Researcher: The target is heat shock cognate 70 from Sinocyclocheilus grahami, possibly just one domain of it: MVQEADQYRAEDEVQKEKITARNTLESLAFNMTSTVEDDKLKDKISAEDKKTIDKCIEVIAWLDRNQTAEKDEYEHQQKELEKVCNPIITKLYQGAGGMPGGMPGGFPGGAGSSPSSGPTIEEVD

The starting design is an 80-residue minibinder: LHRYRRILRRFRRKVRRGEVSARSVRFIRRQIRSMKRRRKRAIRNIDDPYYAALALALFRLINAYNALLAKMEVELAAHN

Co-folded model of the target and the binder:
């Protein structure tokens, strides 16, 4: 019934998904690093928040170097990095601009960032 | 920002259909570079709430595009 070619193809798909997840996580870490090291932003980040982000990024870089992790672990680490870092990044951008109501996540119910509330409708959407 | 979201949806669909080419990858990379430049400009005016919101939106879009690109590059290697 199941041919060896089908089993081999299924294993290839798993490998592709793992590589995709690893590269996605790495790219996220680079984007976070770029943000916290930006000359305009780094003085706006508390030392505590910067340490928190740096520690998360170091864990992710270590996992990326260790090829024994599976897709689910990379995806889990991505979610954890986002969970920890997104509020800090949002606070950084909103604190700089003085708009505490600019909600993270971009959900319509979160603030005045809904499609009909902003003067820059194309920018929000 | 609306254009970037439309492109994201379109190319996610292309990936699901297996329609990934080297040109597609280069196009998406160009969009990422454009967004990075726009975010850097927005950060120069970061004390303005409009540019702060723009920078945050672009940060999130760059993350989404990087995830798309990672998938596209793997699919391109698999097709060739």
């Amino acid at each position: 019934m199941v041919q060896e070619a089908d089993q081999y193809r299924a294993e290839d798909e798993v490998q592709k998904e793992k590589i995709t997840a690893r590269n996605t996580l790495e790219s996220l870490a680079f984007n976070m690093t770029s943000t916290v090291e930006d000359d305009k932003l780094k003085d706006k980040i508390s030392a505590e928040d910067k340490k928190t982000i740096d520690k998360c990024i170091e864990v992710i870089a270590w996992l990326d170097r260790n090829q024994t992790a599976e897709k689910d672990e990379y995806e889990h680490q991505q979610k954890e990095l986002e969970k920890v870092c997104n509020p800090i990044i949002t606070k950084l951008y909103q604190g700089a601009g003085g708009m505490p109501g600019g909600m993270p996540g971009g959900f319509p119910g979160g603030a005045g960032s809904s499609p009909s509330s902003g003067p820059t409708i194309e920018e929000v959407d | 920002l609306h254009r970037y979201r439309r492109i994201l949806r379109r190319f996610r669909r292309k990936v699901r259909r297996g329609e990934v080419s080297a040109r597609s990858v280069r196009f998406i990379r160009r969009q990422i570079r454009s967004m990075k430049r726009r975010r850097k400009r927005a950060i120069r005016n970061i004390d303005d709430p409009y540019y702060a919101a723009l920078a945050l939106a672009l940060f999130r879009l760059i993350n989404a595009y990087n995830a798309l690109l990672a998938k596209m590059e793997v699919e391109l290697a698999a097709h060739n």

Where do they meet?

Modeller: Mainly on a helical surface of the target, from Lys16 to Thr35 and from Ile89 to Gly97, along with the stretch from Asp38 to Lys44. The binder lays its third helix along the site, while its second helix and the following loop cover one end. All structures and outcomes here are computed, so each verdict reflects a predicted interface rather than a measurement.

Researcher: What does R60Q/K71E do to the binder?

Modeller: Predicted binding is reduced, so the starting sequence remains the working design. Both replacements are in the third helix. Position 60 has no steady partner before or after, and Glu71 rests against the target's Thr20 as the lysine did. The binder becomes less positive, but these contacts do not explain the loss.

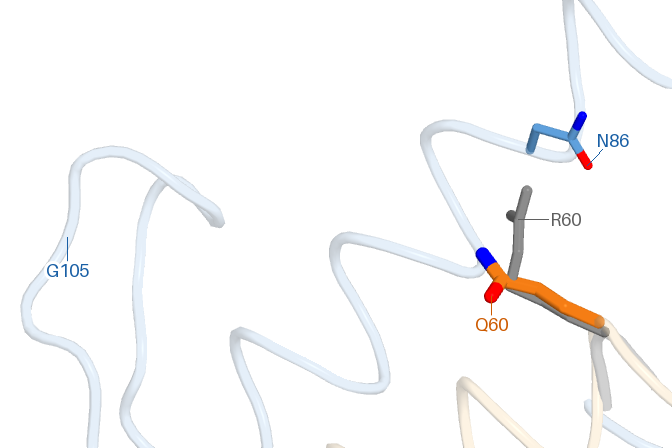
R60Q, with the old side chain in gray, the new one in orange, and the target's Asn86 and Gly105 in blue. The close-ups each come from a single predicted structure, whose polar contacts are dashed; only those that persist from model to model count as bonds in the text.

Researcher: And A55G/A64K?

Modeller: Predicted binding is greatly improved, and this becomes the working design. In the third helix, Ala55 lies against the target's Tyr93, whereas Gly55 only grazes it. Neither alanine nor lysine at 64 makes a lasting contact. Removing a methyl group may give the tyrosine ring room, but neither replacement can be credited separately.

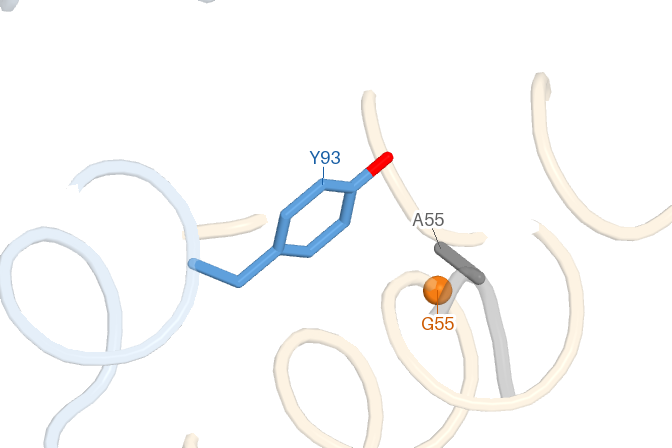
A55G beside the target's Tyr93.

Researcher: How does L56F fare?

Modeller: It greatly reduces predicted binding and is dropped. Leu56, in the third helix, sits against the target's Thr90 and Tyr93. Phenylalanine reaches Ile89 as well, but the binder shifts. The rigid ring may be hard to accommodate in this design, and touching more residues need not mean fitting better.

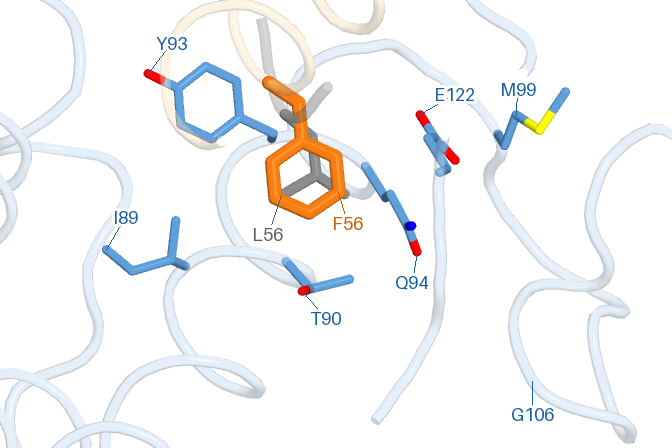
L56F among target residues including Ile89, Thr90 and Tyr93.

Researcher: What about the charge reversal R39D?

Modeller: Predicted binding is improved, and Asp39 joins the working design. Arg39, in the second helix, hydrogen bonds to the target's Thr35. The shorter aspartate bonds to Tyr93 instead, and the binder's Phe59 also settles against that tyrosine. A carboxylate is a good acceptor for a tyrosine hydroxyl, though the benefit could equally come from removing a long, positive side chain.

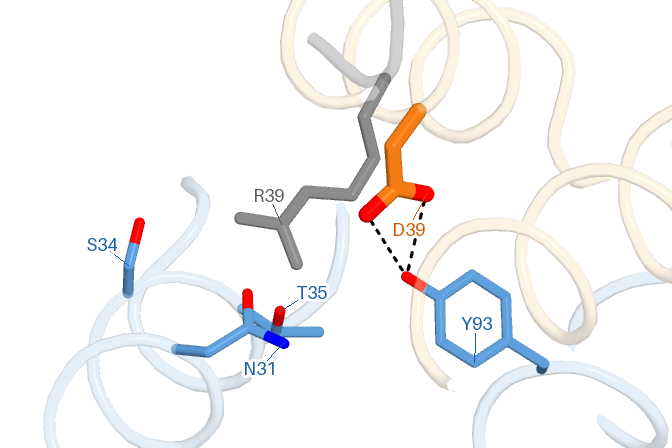
R39D with the target's Asn31, Ser34, Thr35 and Tyr93.

Researcher: What happens with F59D/V74W?

Modeller: Predicted binding is sharply reduced, and neither replacement is kept. In the third helix, Phe59 nestles among the target's Asn31, Met32, Thr35, Ile89 and Tyr93, while Val74 meets Lys16 and Ile19. The variant cannot be placed reliably, so its contacts are unknown. Burying a charge in that largely nonpolar pocket is plausibly costly, but the bulky tryptophan may contribute too.

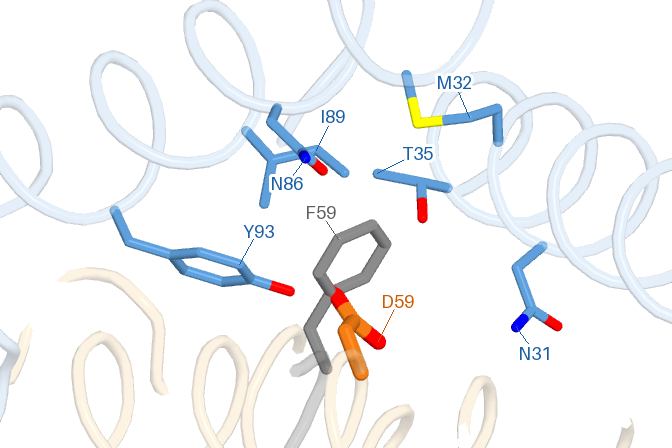
F59D with target residues including Met32, Ile89 and Tyr93.

Researcher: And E75D?

Modeller: Predicted binding is essentially unchanged, so Glu75 stays. Near the end of the third helix, it forms a salt bridge with the target's Lys16, which the shorter aspartate scarcely reaches. Elsewhere, the binder's Lys40 pairs with the target's Asp38, and the binder's Arg5 meets Glu123. Either these compensate or the original bridge matters little.

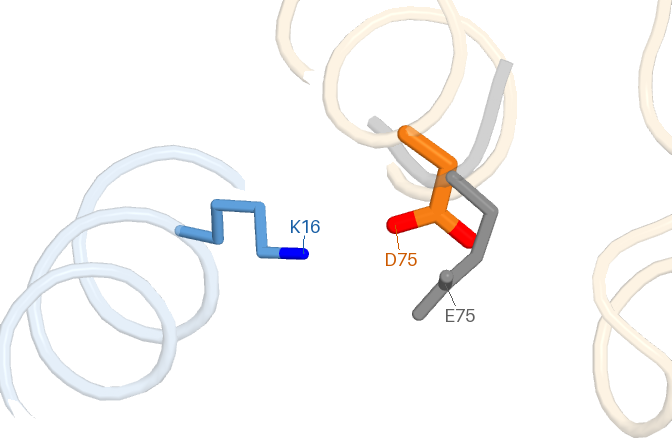
E75D beside the target's Lys16.

Researcher: What comes of N63T/N66S?

Modeller: The pair reduces predicted binding, so both third-helix asparagines remain. Asn63 touches the target's Leu28 and hydrogen bonds to Asn31, while Thr63 just brushes Leu28. Position 66 trades contact with Ser27 for a hydrogen bond to Asn31. The binder's Lys40 gains a bridge to Asp38, but its Ile46 loses Leu41 and its Phe59 loses Asn31. The longer amide at 63 may fit in a way the small hydroxyl side chains cannot reproduce.

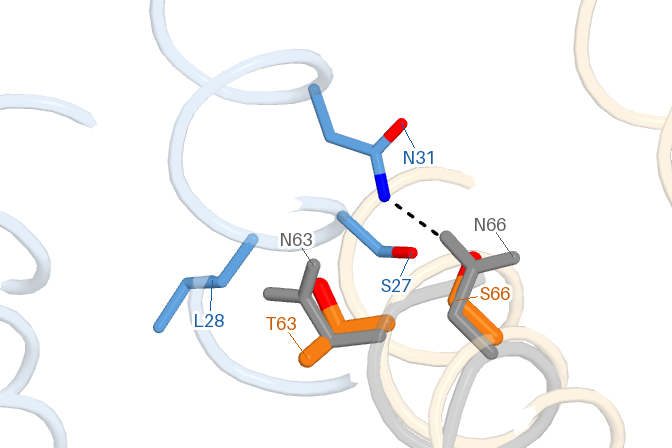
N63T/N66S with the target's Ser27, Leu28 and Asn31.

Researcher: How about I43D/A67Q?

Modeller: There is a large reduction in predicted binding, and the variant is set aside. Ile43, in the second helix, fits against the target's Asp38, Lys40, Leu41 and Tyr93. Aspartate retains Leu41 and hydrogen bonds to Tyr93, but brings its negative charge close to Asp38. The binder's Phe59 also loses Tyr93. Repulsion and lost nonpolar surface probably outweigh the gains, including firmer contact between Gln67 and the target's Thr24, although the two replacements are not separated.

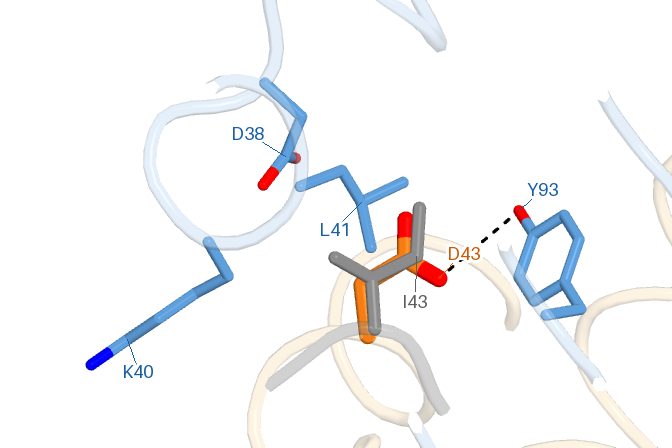
I43D with the target's Asp38, Lys40, Leu41 and Tyr93.

Researcher: What does Y4P/L54E give?

Modeller: Improved predicted binding, and both replacements enter the working design. Position 4 is in the first helix and position 54 in the third, and neither engages the target steadily, before or after. The binder does move on the site. Proline near a helix start or the added negative charge might alter how its helices sit, but direct contacts offer no explanation.

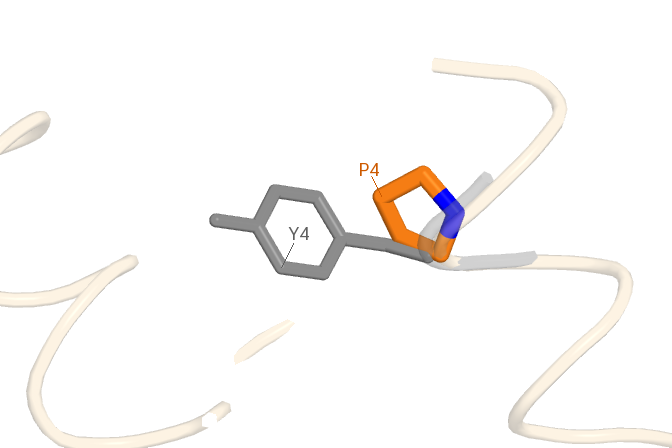
Y4P, with the old binder laid onto the new pose and no target residue close enough to draw.

Researcher: And D47Y?

Modeller: It leaves predicted binding about the same and is not adopted. Asp47, in the binder's loop, makes a salt bridge with the target's Lys44. Tyrosine gives that up and only skims Ala96 and Gly97, which suggests the bridge is dispensable.

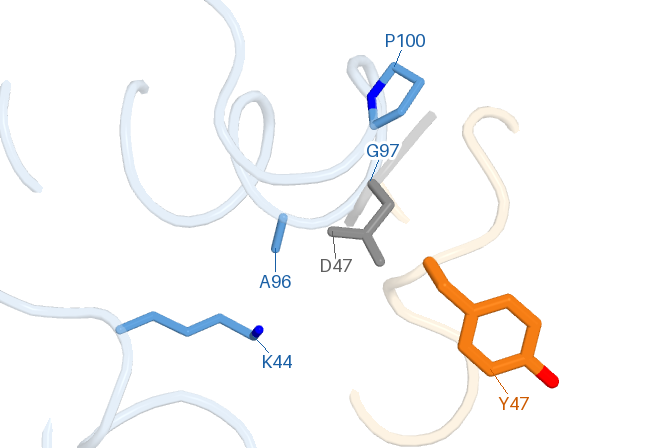
D47Y with the target's Lys44, Ala96, Gly97 and Pro100.

Researcher: What is the effect of D39V/R44A?

Modeller: Predicted binding holds roughly level, and the working design stands. In the second helix, Val39 cannot make the aspartate's hydrogen bond to the target's Tyr93, and position 44 hardly reaches the target's Lys40 with either side chain. The binder shifts, and its Phe59 loses Thr35 and Tyr93. Since this is tolerated, the earlier gain at 39 may owe more to removing arginine than to the new contacts.

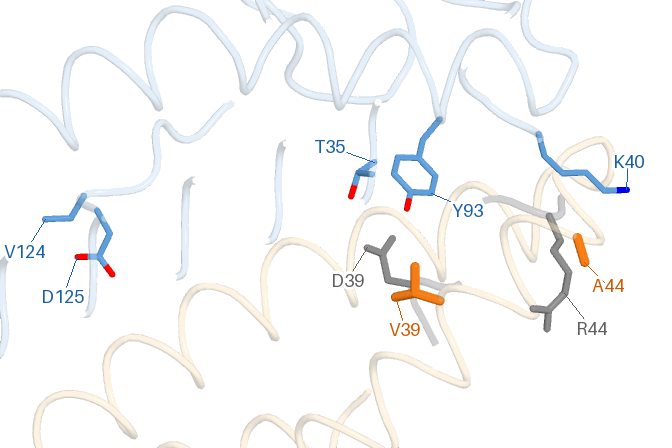
D39V/R44A with target residues including Thr35, Lys40 and Tyr93.

Researcher: How does V74T/E75M compare?

Modeller: Predicted binding is about unchanged, so neither is carried forward. Threonine keeps the valine's contact with the target's Lys16 and exchanges Ile19 for a hydrogen bond to Thr20. Met75 finds no stable partner, losing the bridge to Lys16 but also removing a negative charge near the target's Glu13. Gains and losses may cancel at this end of the third helix.

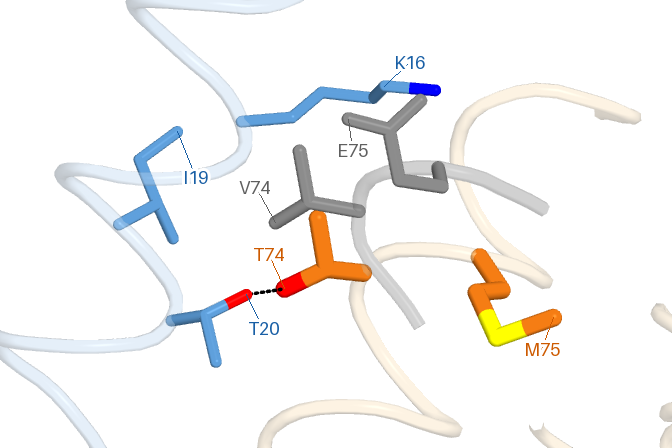
V74T/E75M with the target's Lys16, Ile19 and Thr20.

Researcher: What about R44I/F59W?

Modeller: There is no appreciable change in predicted binding, and the working design is retained. Trp59 occupies the same pocket as phenylalanine and adds a hydrogen bond to the target's Thr35 as the binder repositions. Ile44, like arginine, stays at the fringe of the target's Lys40. The pocket appears to accept a larger aromatic ring without rewarding it.

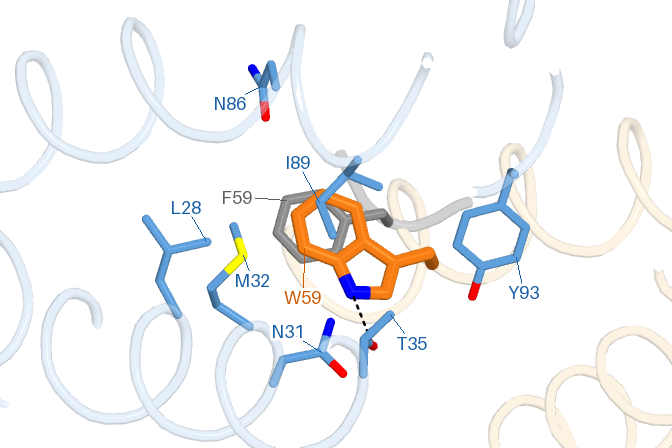
F59W among target residues including Asn31, Met32, Thr35, Ile89 and Tyr93.

Researcher: And G55V/K71T?

Modeller: Predicted binding is greatly reduced, so both are discarded. Val55 loses the glycine's faint contact with the target's Tyr93, and Thr71 retains little of the lysine's contact with Thr20. The binder shifts, and despite some new contacts elsewhere, its Asp39, Ile43 and Ile46 all part from Tyr93. A branched side chain at 55 may disturb the fit around that ring, though Thr71 could share responsibility.

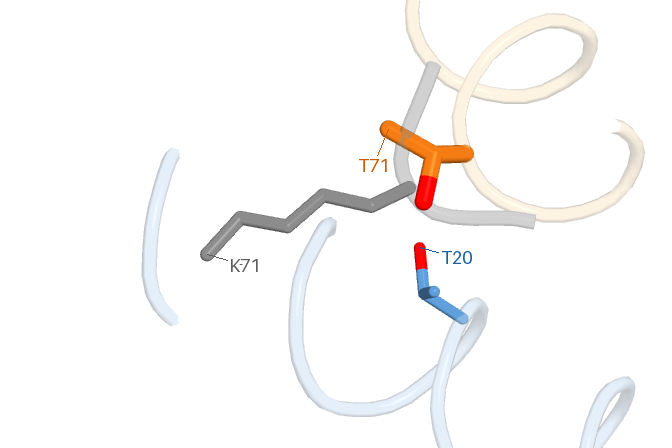
K71T beside the target's Thr20.

Researcher: What does L56F do in the present working design?

Modeller: This time predicted binding is about unchanged, and Leu56 stays. Phenylalanine keeps the target's Thr90 and Tyr93 but loses Gln94. The binder moves, and its Arg60 gives up a hydrogen bond to Thr90. The same replacement is very costly before R39D and Y4P/L54E are present, so its effect evidently depends on the rest of the binder.

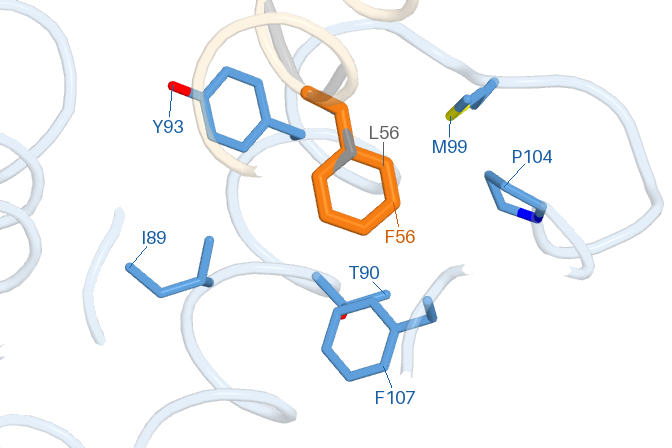
L56F, with the old binder laid onto the new pose, near target residues including Ile89, Thr90 and Tyr93.

Researcher: What happens with G55Y/E75Y?

Modeller: Predicted binding is heavily reduced, and the variant is not kept. Gly55 lies just within reach of the target's Tyr93 and Glu75 pairs with Lys16, but with the tyrosines no dependable arrangement emerges. Because other variants tolerate aspartate or methionine at 75, crowding at 55 is the likelier cause, though that remains an inference.

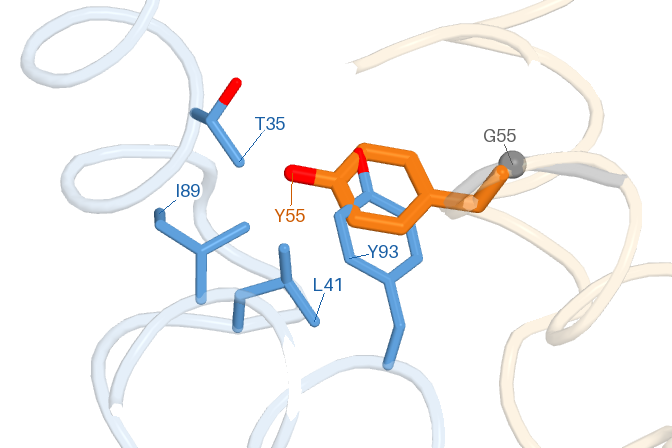
G55Y, with the variant laid onto the earlier design's pose, near the target's Thr35, Leu41, Ile89 and Tyr93.

Researcher: How about I46Y/N63T?

Modeller: It strongly reduces predicted binding, leaving the working design as it is. In the loop, Ile46 leans on the target's Tyr93 and Ala96. Tyr46 keeps Ala96 but leaves Tyr93 for Leu41, Lys44 and a hydrogen bond to the backbone of Leu92. Thr63 loses the hydrogen bond to the target's Asn31, and as the binder shifts, its Ile43 also leaves Tyr93. Either replacement could be responsible, and N63T appears in an earlier weakened variant too.

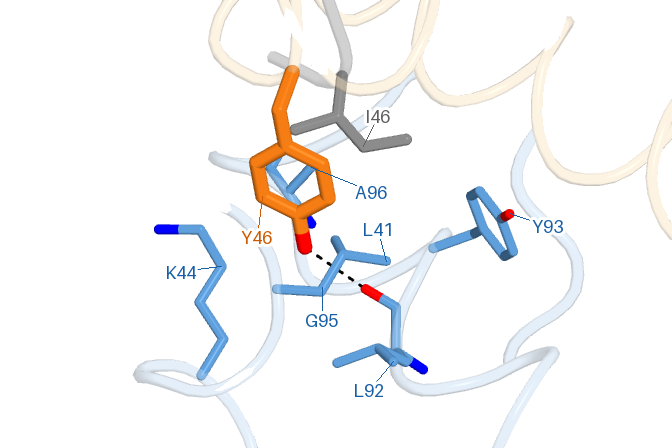
I46Y with target residues including Leu41, Lys44, Leu92, Tyr93 and Ala96.

Researcher: And I43G/I62M?

Modeller: Predicted binding is reduced by a wide margin, so neither is retained. Gly43 has only a glancing contact with the target's Lys40, where isoleucine also covers Asp38, Leu41 and Tyr93. The binder's Phe59 loses Tyr93 as well. Position 62, in the third helix, remains marginal to the target's Asn31. The missing side chain at 43 is the probable cause, and glycine may also loosen the second helix.

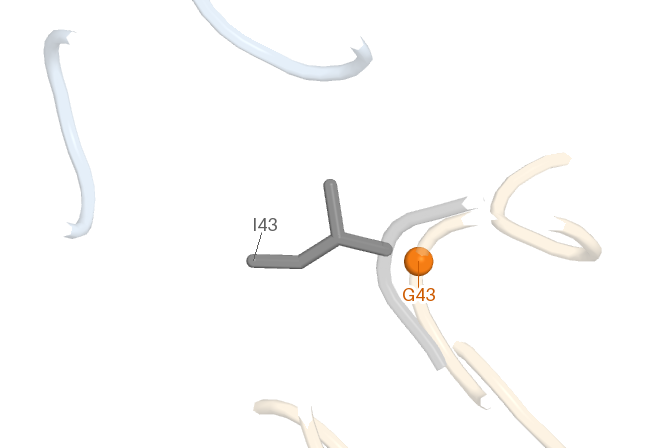
I43G, with the old binder laid onto the new pose and no target residue near enough to show.

Researcher: Which design is best overall?

Modeller: The one carrying Y4P/R39D/L54E/A55G/A64K. Its predicted binding is greatly improved over the start, and its interface is modelled with confidence.

Its sequence is: LHRPRRILRRFRRKVRRGEVSARSVRFIRRQIRSMKRRDKRAIRNIDDPYYAAEGLALFRLINKYNALLAKMEVELAAHN

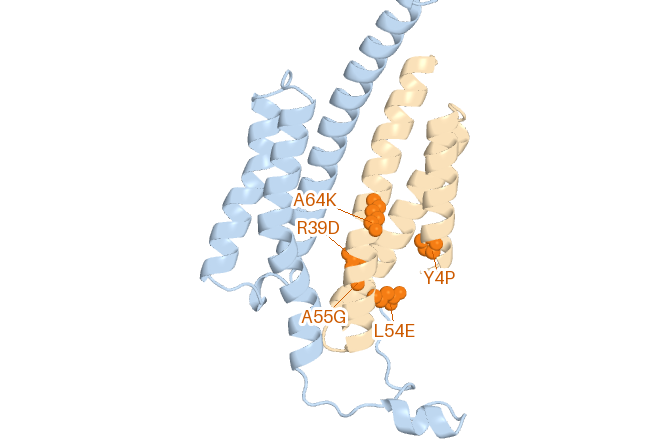
The whole final complex, with the target pale blue, the binder pale orange, and side chains that differ from the start as orange spheres.

Researcher: So what does this target want from a binder?

Modeller: The predictions favor a close, mostly nonpolar fit around the target's Tyr93. On the binder, that means an aromatic ring at 59, either phenylalanine or tryptophan, and aliphatic side chains at 43, 46 and 56. They also favor glycine at 55, aspartate or perhaps valine over arginine at 39, and asparagine at 63 to hydrogen bond with the target's Asn31. Pro4, Glu54 and Lys64 accompany gains without steady target contacts. Most of these preferences come from paired replacements, so individual roles are inferred.

The things to avoid are aspartate at binder positions 43 and 59, glycine at 43, and bulk at 55, while phenylalanine at 56 is neutral at best. The salt bridges from binder positions 47 and 75 look replaceable, and the predictions give little reason to add a hydrogen bond at the expense of the nonpolar fit.